# Refining a minibinder against an F420-dependent oxidoreductase

The target is a PPOX class oxidoreductase of the TIGR03618 family, from Actinomycetota. The sequence used here may be one domain of the protein.

Target sequence: MSWERIKAMASEPNFAVLSTLMPDGRPQSQLMWIDAEESCLVVNTEVHRRKYRNVVADPRVTVTVFDRTDPYRYVEGRGEVVEIIHGDRARAHIDELSEKYRGKPYDAEIKSTRVMLRIRLDRIVPGNTD

Starting binder, 68 residues: DEDPQLGAFFAELERMLRRLHTAEEAKAVLADEERKAEVVRRYGEEALAFLELTLYTLIEDLEERARR

This is the structural model for those sequences.
């Protein structure tokens, strides 16, 4: 139920907030495009970003996915980045996300290597999902 | 190691939306490619996508109100 709900929400063009841990332990939160695979959530970022360096140092994350039309409908997932994917697949993935959210391939400047972060959730906290 | 400031983006978005009173005004923001490029530079592509969704929703609401 809870996994299937957050997976379904992440599969639609809903926005997510990814929270990562700074070196001093304080959280950092960023707006993210997201999708899901059978057993994990997936986000895409660049290797020069703080969120990337944060998860390399400490893979613990929180992901909250919000319904794009009702921000009181959301689901929070807690877990870890369990895999970092590089190369052509990660480059194709940012185009896939761009198509999902903006209806076209990614056309912004890419400043460093794009990577996929696979996130396995170990706890899902139901919010107002009704 | 640069990530956009989420709170700053939402504060700017709120200020912008407060000044949009007609569908034509909101459509003008959607058509403003220079402003959209600046949003990407300062806040990232995800923020631009969020702005676009918000403006489409606002345009629908304003057009509906104008028909009533």
């Amino acid at each position: 139920m809870s996994w299937e709900r957050i997976k379904a929400m992440a599969s639609e063009p809903n926005f997510a907030v990814l929270s990562t841990l700074m070196p001093d332990g304080r959280p950092q939160s960023q707006l993210m495009w997201i999708d899901a695979e059978e057993s994990c959530l997936v986000v895409n970022t660049e290797v020069h970003r703080r969120k990337y360096r944060n998860v390399v140092a400490d893979p613990r994350v929180t992901v909250t996915v919000f319904d794009r039309t009702d921000p009181y409908r959301y689901v929070e997932g807690r877990g870890e980045v369990v895999e970092i994917i590089h190369g052509d697949r990660a480059r194709a993935h940012i185009d896939e996300l761009s198509e999902k959210y903006r209806g076209k391939p990614y056309d912004a400047e890419i400043k460093s290597t794009r990577v996929m972060l696979r996130i396995r959730l170990d706890r899902i906290v139901p919010g107002n999902t009704d | 190691d640069e990530d956009p400031q989420l709170g700053a983006f939402f504060a700017e978005l709120e200020r912008m939306l407060r000044r949009l009173h007609t569908a034509e005004e909101a459509k003008a923001v959607l058509a403003d490619e220079e402003r959209k490029a600046e949003v990407v530079r300062r806040y990232g592509e995800e923020a631009l996508a969020f702005l676009e969704l918000t403006l489409y929703t606002l345009i629908e609401d304003l057009e509906e109100r104008a028909r009533r």

The site spans a strand surface bearing target Phe15, Gln28, Gln30 and Leu31, with Trp33 in an adjoining loop. Around it lie the basic target residues Arg49, Arg50, Lys51, Arg68 and Arg102. The binder approaches mainly with its N-terminal loop and fourth helix.

All structures and binding outcomes here are computed from models of the complex, not measured. Each variant is made from, and compared with, the best design so far, called the incumbent. Replacements always refer to the binder.

## Leu6Asp + Phe50Asn

Binder Leu6, in the first helix, rests against target Leu31. Phe50, in the fourth, contacts target Phe15 and Leu31. If Leu6Asp + Phe50Asn is applied, binding is predicted to fall sharply.

No reliable bound arrangement emerges. Both replacements put short polar groups against a hydrophobic patch, probably sacrificing nonpolar burial.

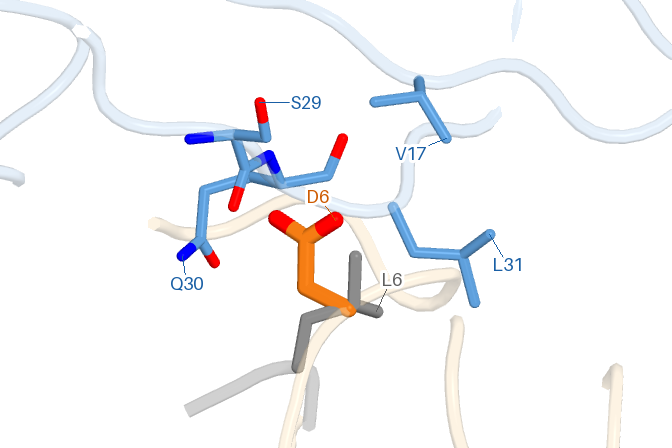
Leu6Asp, overlaid on the incumbent's pose near target Val17, Gln30 and Leu31, with the old side chain gray, the new one orange and target residues blue. These views use one predicted model apiece and draw its polar contacts as dashes; some don't hold up in repeat predictions, and the text doesn't count them.

## Leu6Phe + Phe50Gln

The same pair of residues, which meet at target Leu31, is altered by Leu6Phe + Phe50Gln. The binder's predicted grip is thereby greatly loosened.

The model again finds no convincing placement. Position 6 stays hydrophobic but grows, while position 50 loses its ring. An aromatic group at the former evidently cannot rescue this pair, though either replacement could be responsible.

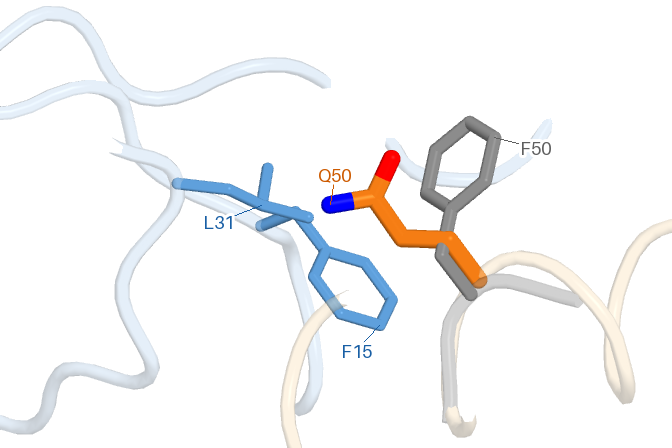
Phe50Gln, overlaid on the incumbent's pose beside target Phe15 and Leu31.

## Glu46Tyr + Glu52Gln

In the binder's fourth helix, Glu46 lies against target Leu31, Met32 and Trp33, and Glu52 forms a salt bridge with target Arg102. With Glu46Tyr + Glu52Gln, the modeled association deteriorates markedly.

The variant's position on the target is uncertain. Glutamine keeps glutamate's shape but lacks the charge for a salt bridge, and tyrosine may be too bulky for the space Glu46 occupies.

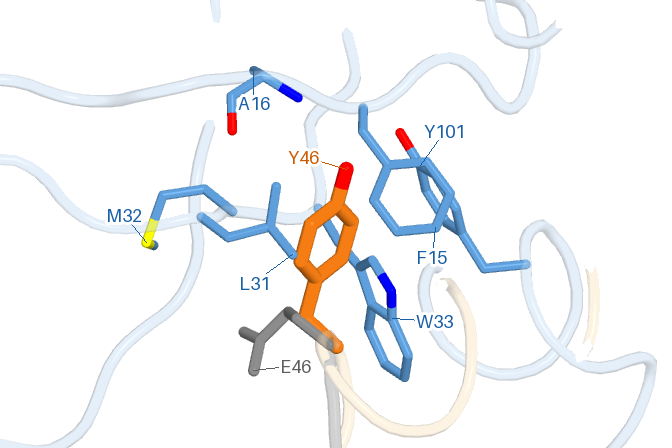
Glu46Tyr, overlaid on the incumbent's pose among target Phe15, Leu31, Met32, Trp33 and Tyr101.

## Glu46Arg + Phe50Ile

Binder Glu46 and Phe50, a helical turn apart, together cover target Phe15 and the stretch from Leu31 to Trp33. Predicted affinity for Glu46Arg + Phe50Ile is severely compromised.

No dependable complex results. Arginine adds length and positive charge at an already basic site. Isoleucine is hydrophobic, but its branched shape may be a poor substitute for a flat ring.

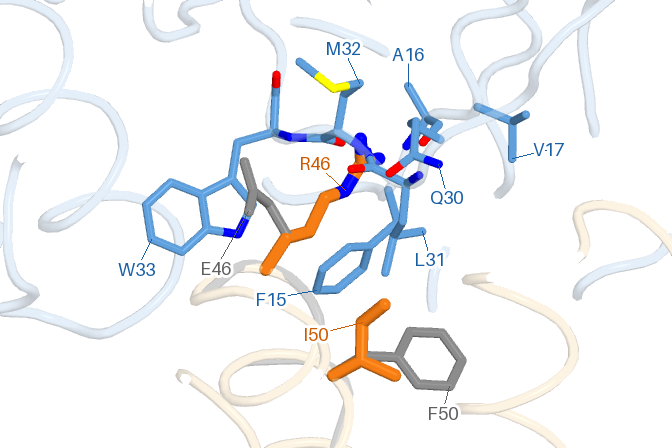
Glu46Arg + Phe50Ile, overlaid on the incumbent's pose near target Phe15, Leu31, Met32 and Trp33.

## Pro4Ala + Glu46Tyr

The backbone of binder Pro4 hydrogen-bonds to target Gln30, while Glu46 sits against target residues 31 to 33. If Pro4Ala + Glu46Tyr is applied, binding is expected to drop steeply.

The binder has no well-defined pose. Alanine could make the same backbone bond but leaves the loop more flexible. Tyr46 has now fared badly with two different partners, which casts suspicion on it without isolating it.

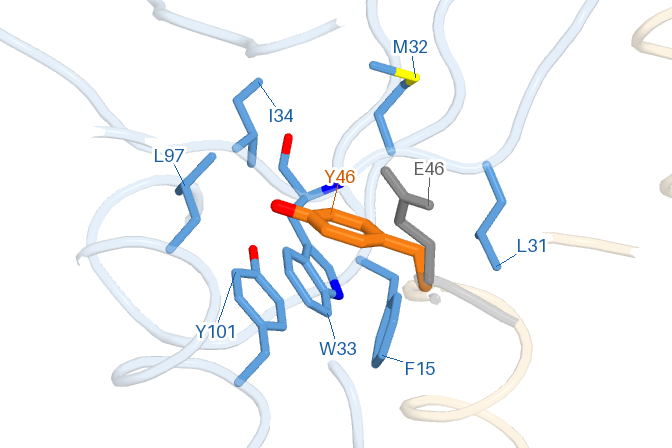
Glu46Tyr, overlaid on the incumbent's pose near target Leu31, Met32, Trp33, Leu97 and Tyr101.

## Leu6Gln + Ala49Glu

Binder Leu6 touches target Leu31, and Ala49, in the fourth helix, nestles among target Phe15, Trp33 and Arg102. The binder is altered by Leu6Gln + Ala49Glu, and its computed hold becomes far weaker.

The model cannot place it with confidence. Although glutamate might pair with the arginine, it probably needs more room than the aromatic rings allow. Gln6 also makes a hydrophobic contact point polar.

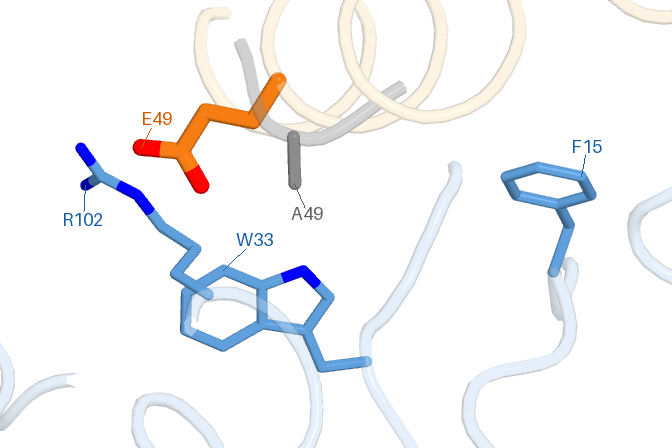
Ala49Glu beside target Phe15, Trp33 and Arg102.

## Asp1Tyr + Leu53Glu

The binder's terminal Asp1 only grazes target His48 and Arg49. Leu53, in the fourth helix, contacts target Phe15 and Arg68. With Asp1Tyr + Leu53Glu, the predicted association weakens.

The bound geometry is unresolved. Because Asp1 makes so little contact, position 53 is the likelier cause: a carboxylate could suit the arginine but is a poor neighbor for the phenyl ring.

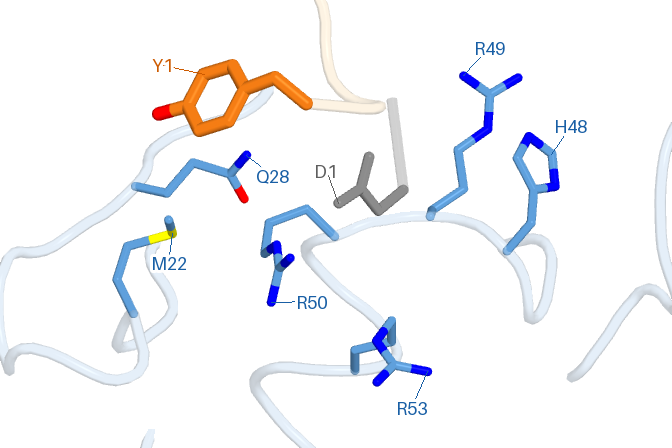
Asp1Tyr, overlaid on the incumbent's pose near target His48, Arg49, Arg50 and Arg53.

## Glu2Asp + Leu53Met

Binder Glu2, in the N-terminal loop, makes a backbone hydrogen bond to target Arg49, and Leu53 lies on target Phe15 and Arg68. Predicted affinity for Glu2Asp + Leu53Met is improved, and this variant becomes the incumbent.

Asp2 keeps the backbone bond, touches target His48 and forms a salt bridge with target Arg53. Binder Asp3 now also packs against target Lys51, while Met53 retains leucine's partners. The shorter acid may position its charge better, or the flexible methionine may fit more closely; the pairing leaves this open.

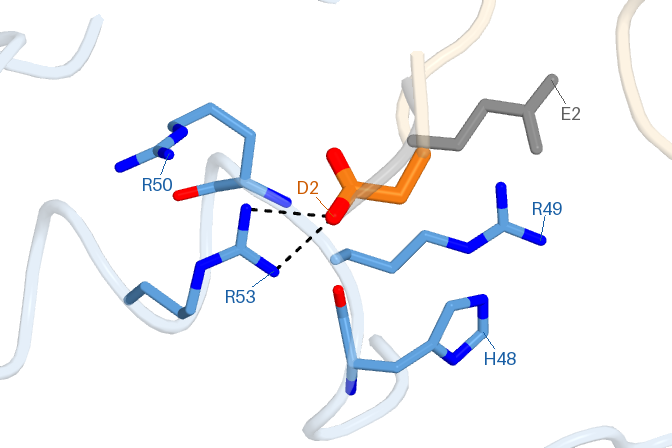
Glu2Asp beside target His48, Arg49, Arg50 and Arg53.

## Glu45Lys + Glu52Asp

Binder Glu45 and Glu52 both form salt bridges from the fourth helix to target Arg102. Glu45 also contacts target Trp33 and Tyr106 and lies near the like-charged target Asp107. If Glu45Lys + Glu52Asp is applied, predicted binding goes down substantially.

No credible pose remains. Lysine might relieve repulsion from Asp107, but it would repel Arg102, and Asp52 may be too short to reach that arginine.

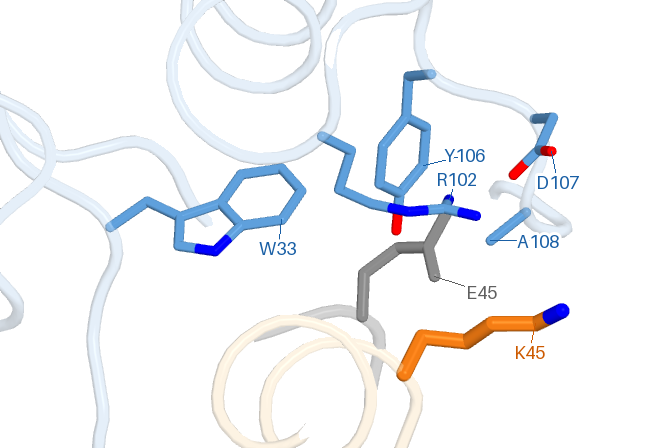
Glu45Lys beside target Trp33, Arg102, Tyr106, Asp107 and Ala108.

## Asp3Tyr + Glu46Gly

Binder Asp3 hydrogen-bonds to target Gln28 and the backbone of target Arg50 and Lys51, and forms a salt bridge with that lysine. Glu46 covers target residues 31 to 33. Asp3Tyr + Glu46Gly leaves the modeled grip much looser.

The complex is poorly defined. Tyrosine cannot reproduce the bonding of a compact carboxylate, while glycine removes a packing side chain and tends to destabilize helices. Both contact regions probably suffer.

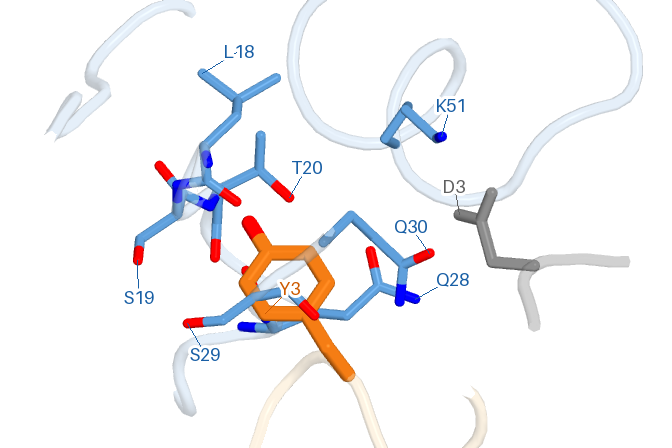
Asp3Tyr, overlaid on the incumbent's pose near target Gln28, Ser29, Gln30 and Lys51.

## Val40Ser + Ala47Glu

Binder Val40, in the third helix, just brushes target Ala108, and Ala47, in the fourth, hardly reaches target Leu31. With Val40Ser + Ala47Glu, the computed association improves, making this the incumbent.

Ser40 remains marginal, whereas Glu47 packs against Leu31, presumably through its methylene groups. Added negative charge may also suit the basic site, though neither replacement is tested alone. The binder's loop contacts shift too: Asp3 gains a salt bridge with target Arg49 but loses its bond to target Gln28, and Asp2 loses its backbone bond to Arg49.

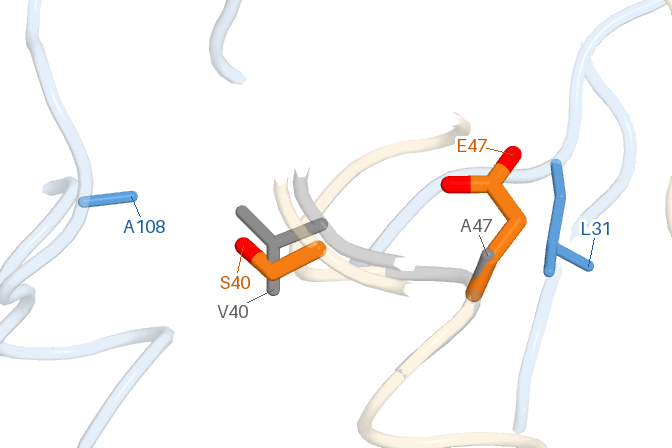
Val40Ser + Ala47Glu with target Leu31 and Ala108.

## Ala49Val + Met53Lys

Binder Ala49 sits among target Phe15, Trp33 and Arg102, with Met53 a turn away against target Phe15 and Arg68. Predicted affinity for Ala49Val + Met53Lys is heavily compromised.

The model offers no trustworthy placement. Valine's branches may crowd a space that fits alanine, consistent with the Glu49 variant. Lysine brings positive charge toward Arg68 and a polar tip toward Phe15.

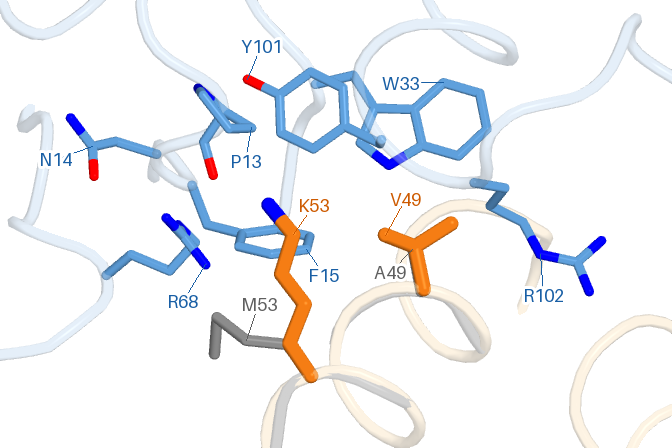
Ala49Val + Met53Lys, overlaid on the incumbent's pose near target Phe15, Trp33, Arg68 and Arg102.

## Asp1Ile + Glu45Asp

Binder Asp1 has no consistent target contact in the incumbent. Glu45 touches target Trp33, Tyr106 and Ala108 while pairing with target Arg102. If Asp1Ile + Glu45Asp is applied, binding is predicted to decline sharply.

Ile1 likewise makes no lasting contact. Asp45 loses Ala108 but keeps the other partners and stays near target Asp107, and binder Asp3 regains its bond to target Gln28. These modest differences do not explain so large a loss. Aspartate's shorter reach and lower helix propensity may contribute.

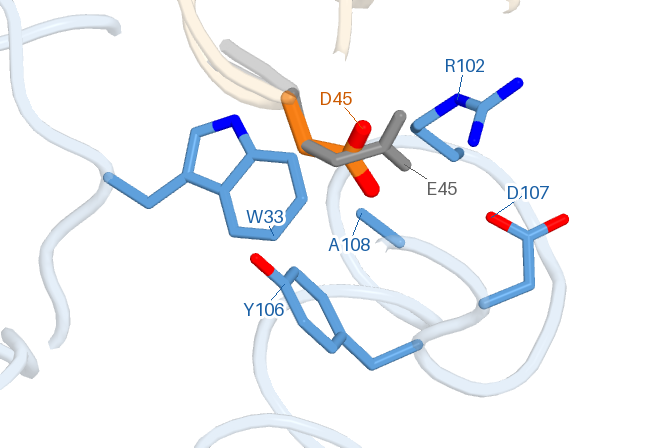
Glu45Asp beside target Trp33, Arg102, Tyr106, Asp107 and Ala108.

## Leu48Phe + Met53Gln

In the binder's fourth helix, Leu48 leans on target Arg102, and Met53 on target Phe15 and Arg68. The binder is altered by Leu48Phe + Met53Gln, and its predicted grip slackens.

Both new residues keep those partners, and binder Lys36 no longer sits near the like-charged Arg102, so the contacts alone do not explain the decline. Glutamine resembles methionine in size but is polar. Together with the Glu53 and Lys53 variants, this suggests a preference for a nonpolar side chain beside Phe15.

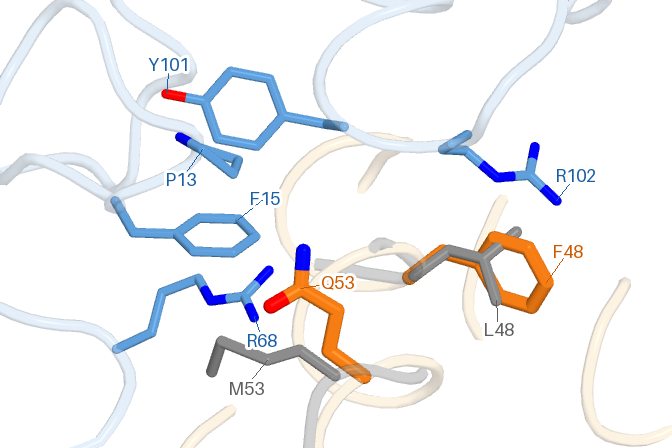
Leu48Phe + Met53Gln near target Phe15, Arg68, Tyr101 and Arg102.

## Glu46Met + Glu52Lys

Binder Glu46 packs along target Leu31, Met32 and Trp33, and Glu52 pairs with target Arg102. With Glu46Met + Glu52Lys, the modeled association worsens greatly.

No settled binding mode appears. Lysine would turn attraction to Arg102 into repulsion. Methionine roughly preserves glutamate's size, so any harm at position 46 may involve the lost carboxylate as well as fit.

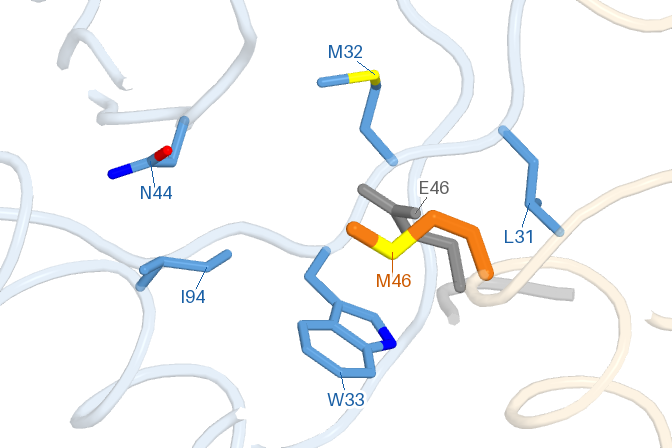
Glu46Met beside target Leu31, Met32, Trp33, Asn44 and Ile94.

## Gln5Asn + Thr54Ser

Neither binder Gln5, in the N-terminal loop, nor Thr54, in the fourth helix, touches the target consistently. Predicted affinity for Gln5Asn + Thr54Ser is improved, and the variant takes over as incumbent.

The new residues also lack steady contacts. Binder Asp3 recovers its hydrogen bond to target Gln28, but it also did so in the much poorer Asp1Ile + Glu45Asp variant. The gain may reflect an indirect effect on binder conformation.

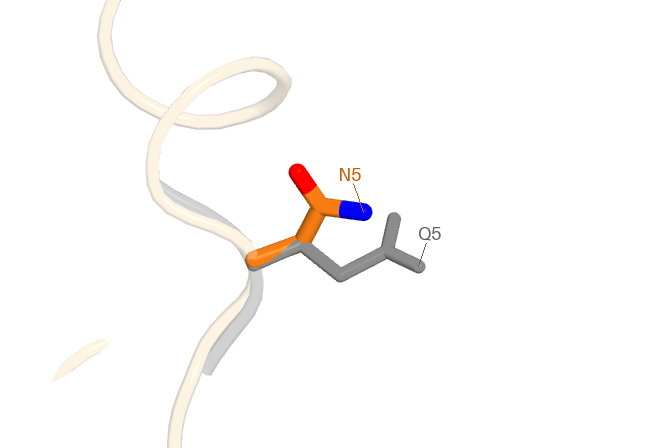
Gln5Asn, with no target residue near enough to be drawn.

## The resulting design

The best design carries Glu2Asp + Gln5Asn + Val40Ser + Ala47Glu + Leu53Met + Thr54Ser. It is predicted to bind far better than the starting binder, with a confidently modeled interface.

Final sequence: DDDPNLGAFFAELERMLRRLHTAEEAKAVLADEERKAEVSRRYGEEELAFLEMSLYTLIEDLEERARR

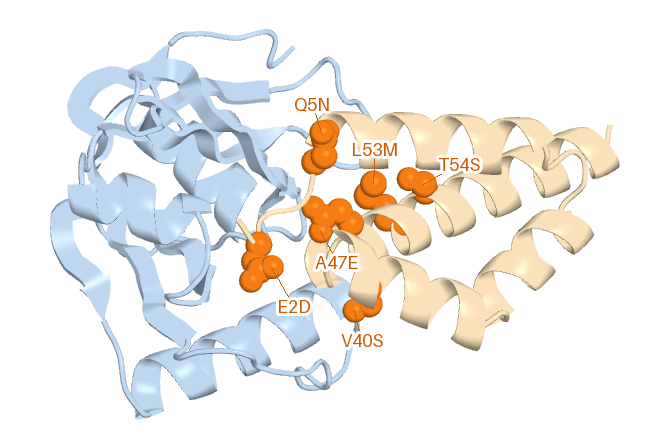
The final complex, with the target pale blue, the binder pale orange and side chains that differ from the start as orange spheres.

## What the target asks of a binder

Because replacements come in pairs, preferences at single positions are inferences. The predictions favor a small acid at binder position 3, bonding to target Gln28, Arg49, Arg50 and Lys51, with Pro4 presenting its backbone to target Gln30. They also favor full-length glutamates at binder positions 45 and 52, both paired with target Arg102, against which binder Leu48 packs.

On the hydrophobic patch around target Phe15, Leu31 and Trp33, the favored binder residues are a small alanine at 49, an aromatic phenylalanine at 50 and a nonpolar residue such as methionine at 53. Glutamates at 46 and 47 pack against target Leu31, and every variant replacing Glu46 fares far worse. Binder Leu6 is also worth retaining on the evidence of its variants, although it is not among the final interface contacts.

The predictions disfavor positive charges facing the target's arginines, shortened or neutralized acids beside Arg102, added bulk at binder positions 3 and 49, and polar residues at 6, 50 and 53. They favor leaving the central contacts intact and making modest replacements around them.